This target presents a mixed surface, and a binder has to answer all of it at once. Its helices offer a greasy strip of leucine, valine, alanine and tryptophan, but arginines and acidic residues border that strip, and a strand beside it exposes backbone that can hydrogen-bond. Side chains that bury well may leave charges unanswered, while polar ones may waste the grease. The target is the plasmid stabilization protein from Sphingomonas, possibly only one domain of it. The structures here are computed models, and every reported effect on binding comes from a calculated interface score, not an experiment.

Target sequence: MKVRLTETARAELRAIGDWIAQDDPERAASFTVELLERAWALSTFPAAYPLLEAFAHRGIRRCAFGKYLILYRIMAPDIEVLHFIHGARDVAALLGSEPH

The binder is an 83-residue miniprotein that meets the target with its first and third helices. Each variant below is compared with the best design so far, which at the outset is the starting design.

Starting binder: SPFRRVLQAILRFFIRRQRERRARGEDDGDEIVSREEFREFMEEQIDEAAKQNPDSETIEQMRYFLQNLFDFLDDFFDRVIAR

The two are predicted to dock like this:
């Protein structure tokens, strides 16, 4: 299956990189590679991670990577990465304000 | 993993080009590399990965993912690499 990042997910990944780069530019780059690698790996095992219970009716799944979450859904033949967010964020508030 | 090696090679490519732009004192408003240069370099790295790990489905999924990252990578390295 083909993995694509939404414009929102790209903007969020960029913001994560910027935040880390304030103190450690090399780590910002290496962590971005790690997140991108995790997102790409969904191409092989798209159902590897659980549905987000409150949003299961929208098919949204959550993949934890360190303190961050990758939120995605399977839209065959594609996998749509919706968000890269810090795990402390209010996921319900974020997703509740979005159309599906 | 073949994906990590390809992505790291692309990362080094952008870093090298950004450093060269700064050494020349060039405008920081333009692309670090052209989209065509990126595609050519990316295909070279993917071809190298395919020689070592010839799973064609994985290679095609990798190509699709990476080819759609140009705008992200260009913007990221323009912002993250120290001026």
């Amino acid at each position: 299956m083909k993995v694509r990042l939404t414009e929102t997910a790209r903007a969020e990944l960029r913001a994560i990189g910027d935040w880390i780069a304030q103190d450690d530019p090399e780590r910002a780059a290496s962590f971005t590679v790690e997140l991108l690698e995790r997102a790409w790996a969904l191409s092989t095992f798209p159902a590897a991670y659980p549905l987000l219970e409150a949003f299961a009716h929208r098919g949204i799944r959550r993949c934890a990577f360190g303190k961050y979450l990758i939120l995605y859904r399977i839209m065959a033949p594609d996998i749509e990465v919706l968000h890269f967010i810090h795990g402390a964020r209010d996921v319900a508030a974020l997703l509740g304000s979005e159309p599906h | 993993s073949p994906f990590r090696r390809v992505l790291q090679a692309i990362l080094r490519f952008f870093i090298r080009r950004q450093r060269e732009r700064r050494a020349r004192g060039e405008d920081d408003g333009d692309e670090i590399v052209s989209r065509e240069e990126f595609r050519e370099f990316m295909e070279e790295q993917i071809d190298e990965a395919a020689k070592q790990n010839p799973d064609s489905e994985t290679i095609e999924q990798m190509r699709y993912f990476l080819q759609n990252l140009f705008d992200f990578l260009d913007d990221f390295f323009d912002r993250v690499i120290a001026r």

Q: Binder Phe76, on helix 3, lies against target Gly17, Ala28, Ala29 and Thr32. What does the replacement Phe76Met do?

A: Predicted affinity falls, so the starting design remains the best so far. Met76 keeps only Thr32, and the backbone hydrogen bond from binder Asn68 to target Arg10 is also lost. A slim, flexible chain probably covers this shallow patch of small residues less fully than a flat ring.

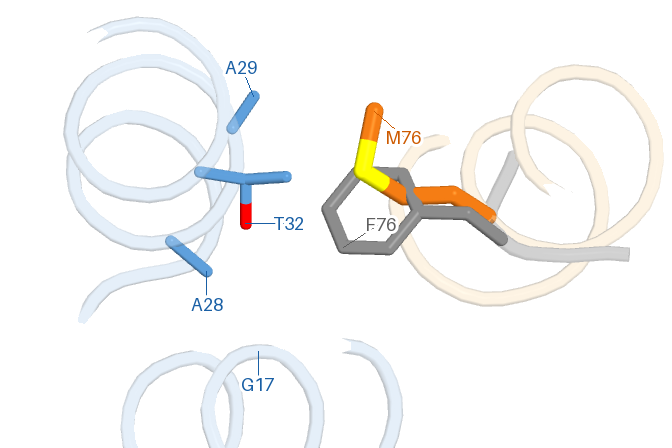
Close-up of Phe76Met with target Gly17, Ala28, Ala29 and Thr32; the old side chain is gray, the new one orange and the target's residues blue. Only one of the repeated predictions is pictured each time, with dashes for its possible hydrogen bonds; some don't hold up in repeat predictions, and the text doesn't count them.

Q: One helical turn earlier, binder Phe72 covers target Leu13, Arg14 and Thr32. How does Phe72Ile compare?

A: This variant is predicted to weaken binding, and the best design so far is unchanged. Ile72 gives up all three contacts and touches Arg10 instead, while binder Asp75 no longer rests against Arg14. The smaller, non-aromatic side chain likely cannot span the same ground.

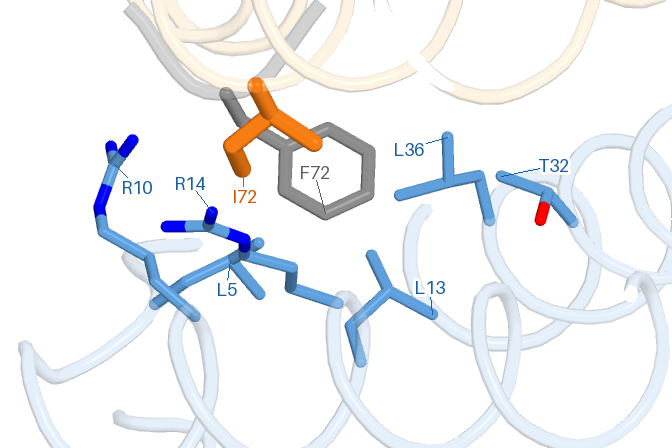
Close-up of Phe72Ile with target Leu5, Arg10, Leu13, Arg14, Thr32 and Leu36.

Q: Binder Asn68 sits on helix 3 near the target's strand, and its backbone hydrogen-bonds to target Arg10. What follows from Asn68Gln, which lengthens the side chain by one carbon?

A: Predicted affinity rises, and the variant becomes the best design so far. The Gln68 side chain hydrogen-bonds to the backbone of target Val3 and Leu5 and also touches Leu5. Binder Phe65 gains Ala39, though Asp75 loses its packing against Arg14. The extra reach probably lets the amide satisfy strand backbone that the shorter one misses.

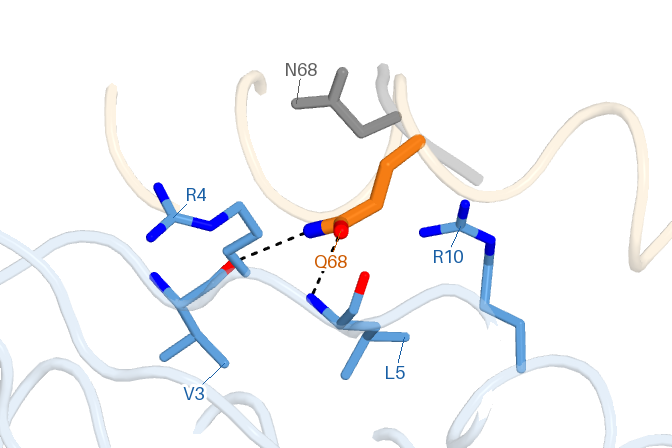
Close-up of Asn68Gln with target Val3, Arg4, Leu5 and Arg10.

Q: Binder Thr58, near the start of helix 3, only grazes target Trp40. Does Thr58Arg, with its long, charged side chain, change the picture?

A: Hardly: predicted affinity stays about level, and the replacement is not kept. Arg58 lies against Trp40 and hydrogen-bonds to Ser43 and Thr44. Those contacts look like gains, so they do not explain the flat result; perhaps holding a long, flexible chain in place costs as much as it earns.

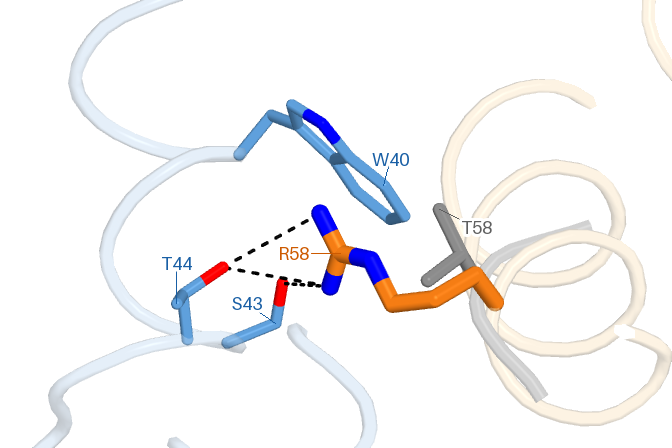
Close-up of Thr58Arg with target Trp40, Ser43 and Thr44.

Q: Binder Phe3, on helix 1, touches target Glu37 and Trp40. What happens with Phe3Val, a much smaller hydrophobic residue?

A: The replacement is predicted to strengthen binding and joins Asn68Gln in the best design so far. Val3 keeps Trp40 and lets go of Glu37. Nearby contacts reshuffle, with binder Phe76 regaining Thr32 and Phe77 meeting Ala29, while Phe65 loses Leu5 and Ala39. One plausible reason is that a bulky ring gains little beside a charged glutamate.

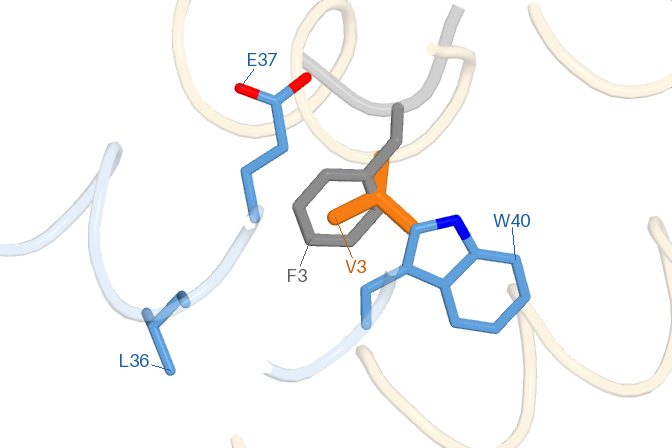
Close-up of Phe3Val with target Leu36, Glu37 and Trp40.

Q: Next to it, binder Arg4 forms a salt bridge with target Glu37. What if Arg4Leu swaps that charge for grease?

A: The change is expected to reduce affinity, and Arg4 stays. Leu4 still touches Glu37, but the salt bridge is gone. Further off, binder Gln61 loses its hydrogen bond to the backbone of Met1, and Arg83 leaves Ala21 and Pro25. The likeliest cause is an acidic residue left without its opposite charge.

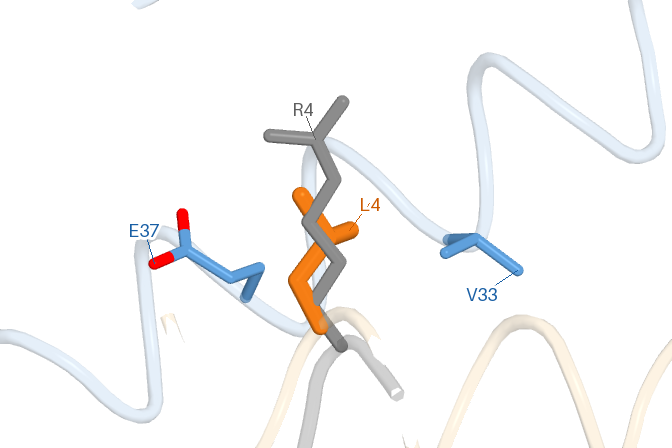
Close-up of Arg4Leu with target Val33 and Glu37.

Q: Binder Leu11, also on helix 1, rests on target Ala29. Can it become polar, as in Leu11Gln?

A: Apparently it can, since predicted affinity barely moves; the best design so far stands. Gln11 still touches Ala29, although binder Leu69 loses Leu36. The carbon-rich part of glutamine may cover a small alanine about as well as leucine does.

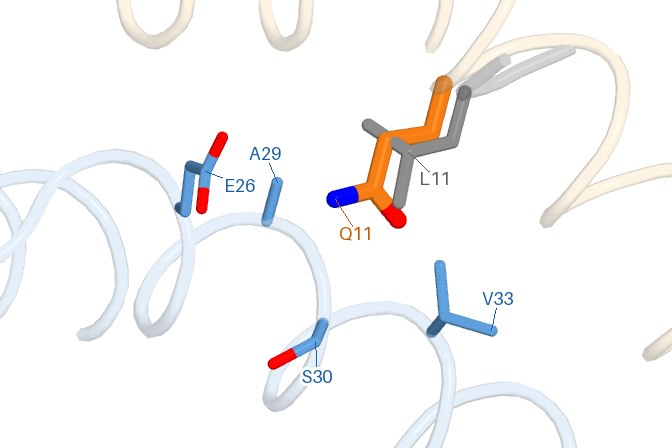
Close-up of Leu11Gln with target Glu26, Ala29, Ser30 and Val33.

Q: Binder Ile81, near the end of helix 3, makes only slight contact with target Ala29. Does the larger Ile81Phe help?

A: No, this variant is predicted to weaken binding and is set aside. Phe81 does reach Pro25 and Ala29, yet Gln61 loses its bond to the Met1 backbone and Arg83 loses Ala21 and Pro25. The bulkier ring may be crowding out neighbors that were already well placed.

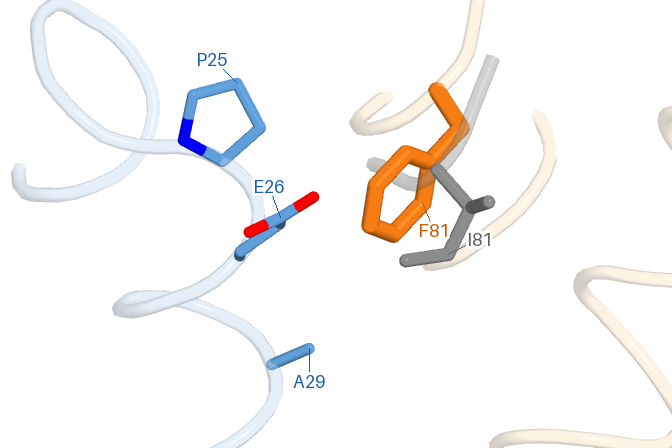
Close-up of Ile81Phe with target Pro25, Glu26 and Ala29.

Q: Binder Phe65, in the middle of helix 3, touches target Val3, Leu36 and Trp40. What is the effect of Phe65Met?

A: Predicted affinity falls sharply, and Phe65 is retained. Met65 keeps Val3 and Trp40 but loses Leu36. Around it, binder Val3 loses Trp40 and Leu7 shifts from Leu36 toward Glu37 and Trp40. A broad aromatic ring probably fills this hydrophobic junction in a way that a thin chain does not.

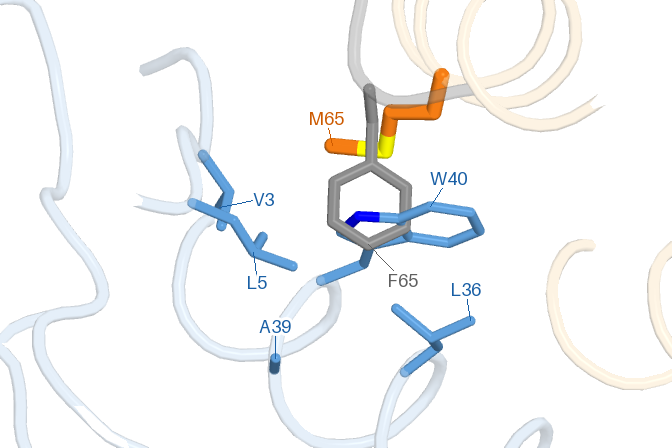
Close-up of Phe65Met with target Val3, Leu5, Leu36, Ala39 and Trp40.

Q: Binder Ser56, near the start of helix 3, has no lasting contact with the target. Is Ser56Pro therefore harmless?

A: It is not: the replacement is expected to reduce affinity, and Ser56 stays. Pro56 makes no contact either, but binder Phe76 loses Thr32 and Arg83 loses Ala21 and Pro25, despite a new salt bridge from Arg4 to Glu34. Proline restricts the backbone, so the harm may come through the helix rather than from direct contact.

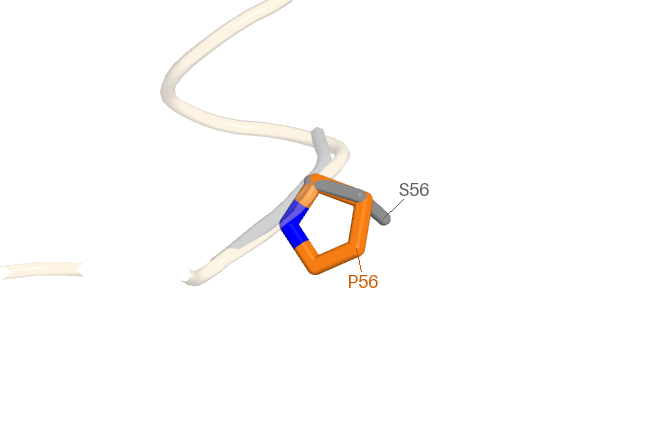
Close-up of Ser56Pro, where no target residue is close enough to be drawn.

Q: Binder Leu69, on helix 3, rests on target Leu36. Does its shape matter, as tested by Leu69Ile?

A: Not noticeably, for predicted affinity is about the same and the best design so far does not change. Ile69 keeps Leu36. Binder Phe65 gains Leu5, while Tyr64 loses Arg4 and Phe76 loses Ala29. The two side chains are equal in size and equally greasy, which fits the result.

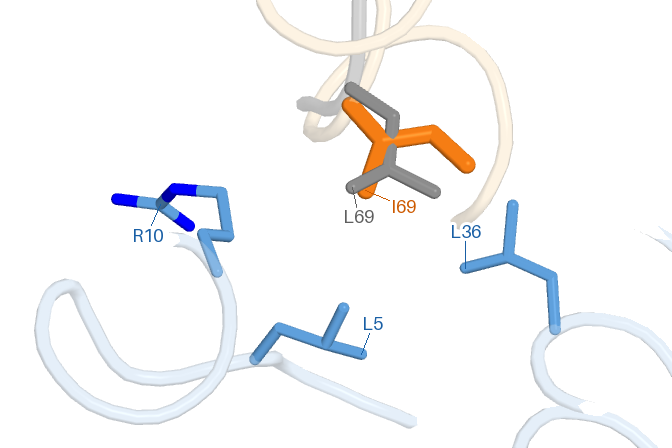
Close-up of Leu69Ile with target Leu5, Arg10 and Leu36.

Q: Binder Glu60 lies on helix 3 without any steady target contact. What does Glu60Leu bring?

A: Essentially nothing, as binding is predicted to be neither stronger nor weaker, and Glu60 remains. Leu60 finds no steady contact either, so the lack of effect is unsurprising: grease that meets no partner has little to offer.

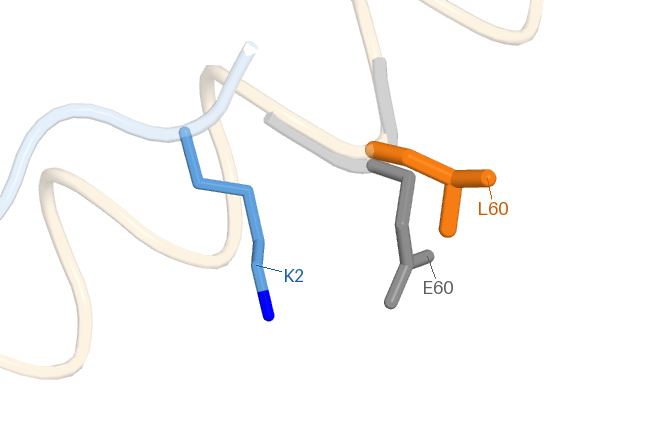
Close-up of Glu60Leu with target Lys2.

Q: Binder Arg79, toward the end of helix 3, forms a salt bridge with target Asp18 but also lies close to Arg14, a like charge. Does Arg79Tyr improve matters by removing the clash of charges?

A: On the contrary, predicted affinity falls, and Arg79 is kept. Tyr79 still touches Asp18 but has no salt bridge, and it no longer meets Arg14. Phe76 also loses Thr32, and Phe77 loses Ala29. The attraction to Asp18 seems to be worth more than relief from Arg14.

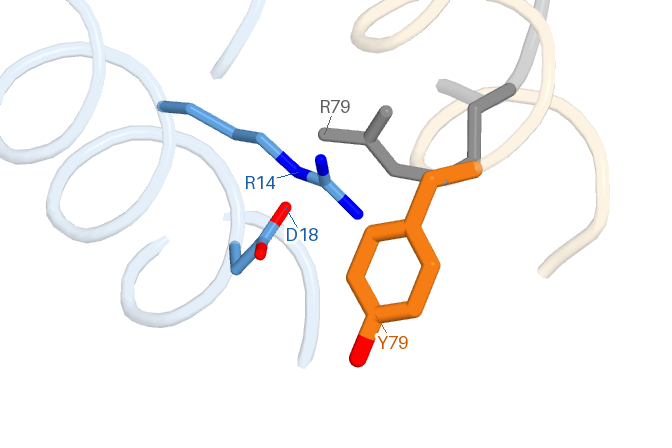
Close-up of Arg79Tyr with target Arg14 and Asp18.

Q: Back at binder Ile81, which lightly touches target Ala29, what about trimming the side chain with Ile81Val?

A: This variant too is expected to reduce affinity, so isoleucine stays. Val81 has no steady contact. As with phenylalanine here, Gln61 loses its bond to the Met1 backbone and Arg83 loses Ala21. Isoleucine's intermediate size may be what keeps those neighbors in place.

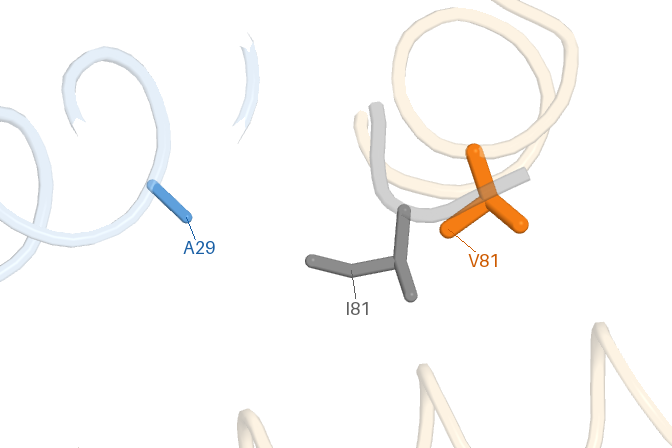
Close-up of Ile81Val with target Ala29.

Q: Binder Phe72 again covers target Leu13, Arg14 and Thr32. Might Phe72Leu, another greasy residue, do its job?

A: It does not, and the predicted loss of affinity is large; Phe72 stays. Leu72 keeps Leu13 and Arg14 but, like isoleucine before it, loses Thr32. Arg83 also leaves Ala21 and Pro25. Both results suggest that this spot needs the breadth of an aromatic ring, not merely grease.

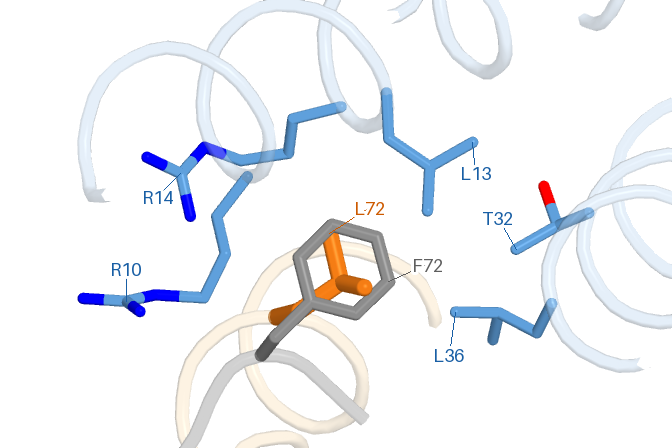
Close-up of Phe72Leu with target Arg10, Leu13, Arg14, Thr32 and Leu36.

Q: Binder Leu69 contacts target Leu36. Can the position accept a polar side chain, as in Leu69Asn?

A: It seems so: predicted affinity is about unchanged, and the best design so far is left alone. Asn69 trades Leu36 for a hydrogen bond to Arg10. That polar contact may roughly repay the lost hydrophobic one.

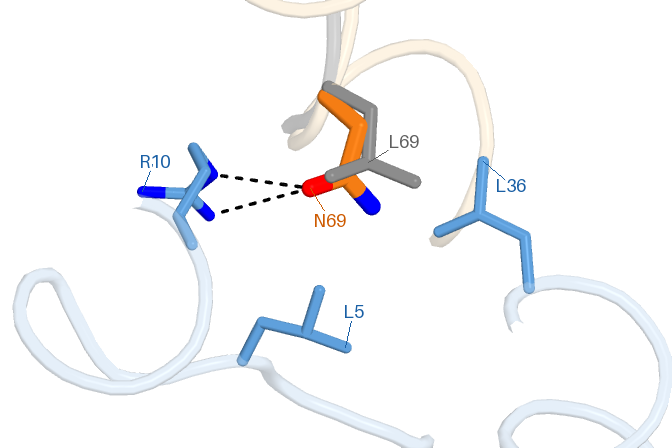
Close-up of Leu69Asn with target Leu5, Arg10 and Leu36.

Q: Binder Phe77, on helix 3, touches target Ala29. What does the smaller Phe77Val do?

A: Predicted affinity holds about steady, and the replacement is not adopted. Val77 has no steady contact, and Phe76, Val80 and Arg83 each lose one, while Arg4 gains a salt bridge with Glu34 and Gln68 gains Leu5. The ring's single contact with a small alanine probably contributes little.

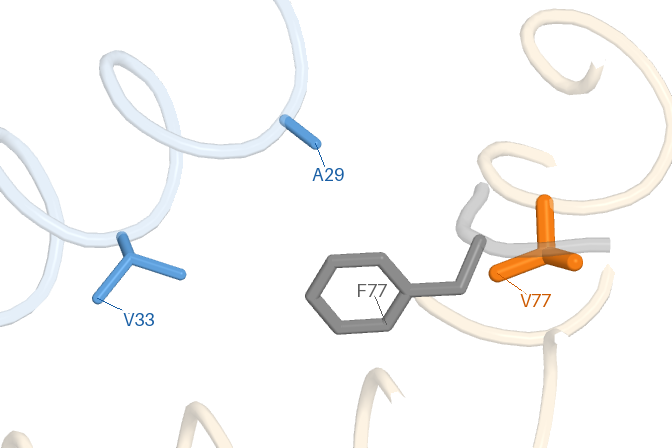
Close-up of Phe77Val with target Ala29 and Val33.

The overall best design carries two replacements, Asn68Gln and Phe3Val, and its predicted affinity is far above that of the starting design.

Final binder: SPVRRVLQAILRFFIRRQRERRARGEDDGDEIVSREEFREFMEEQIDEAAKQNPDSETIEQMRYFLQQLFDFLDDFFDRVIAR

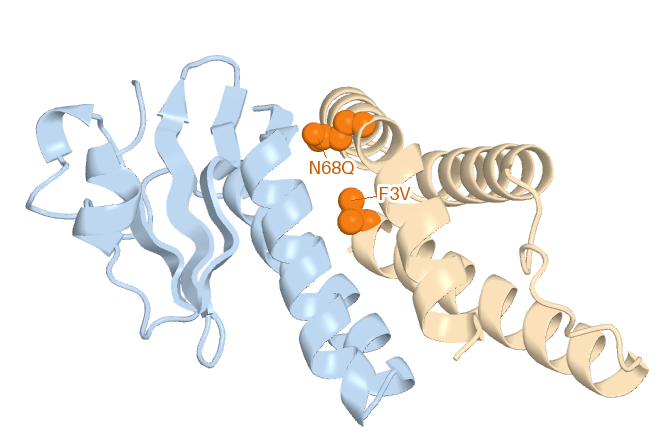
The whole final complex, with the target pale blue, the binder pale orange and the side chains that differ from the start shown as orange spheres.

What does this target want from a binder? The predictions favor aromatic rings at binder positions 65, 72 and 76, set against the greasy strip from Leu13 to Trp40. Aliphatic substitutes fail twice at 72, and methionine, the only alternative tried at 65 and 76, falls short at both. They favor glutamine at 68, long enough to hydrogen-bond with the backbone of Val3 and Leu5, and a small valine at 3, beside Trp40. Arginine suits positions 4 and 79, where it pairs with Glu37 and Asp18. Isoleucine is preferred at 81 over both a larger and a smaller residue, though the contacts only hint at why. Positions 11, 58, 60, 69 and 77 tolerate the changes tried, so they offer freedom more than gain. The things to avoid are thin side chains in place of the key rings, loss of either arginine's charge, and proline at 56, which is predicted to do harm without touching the target at all.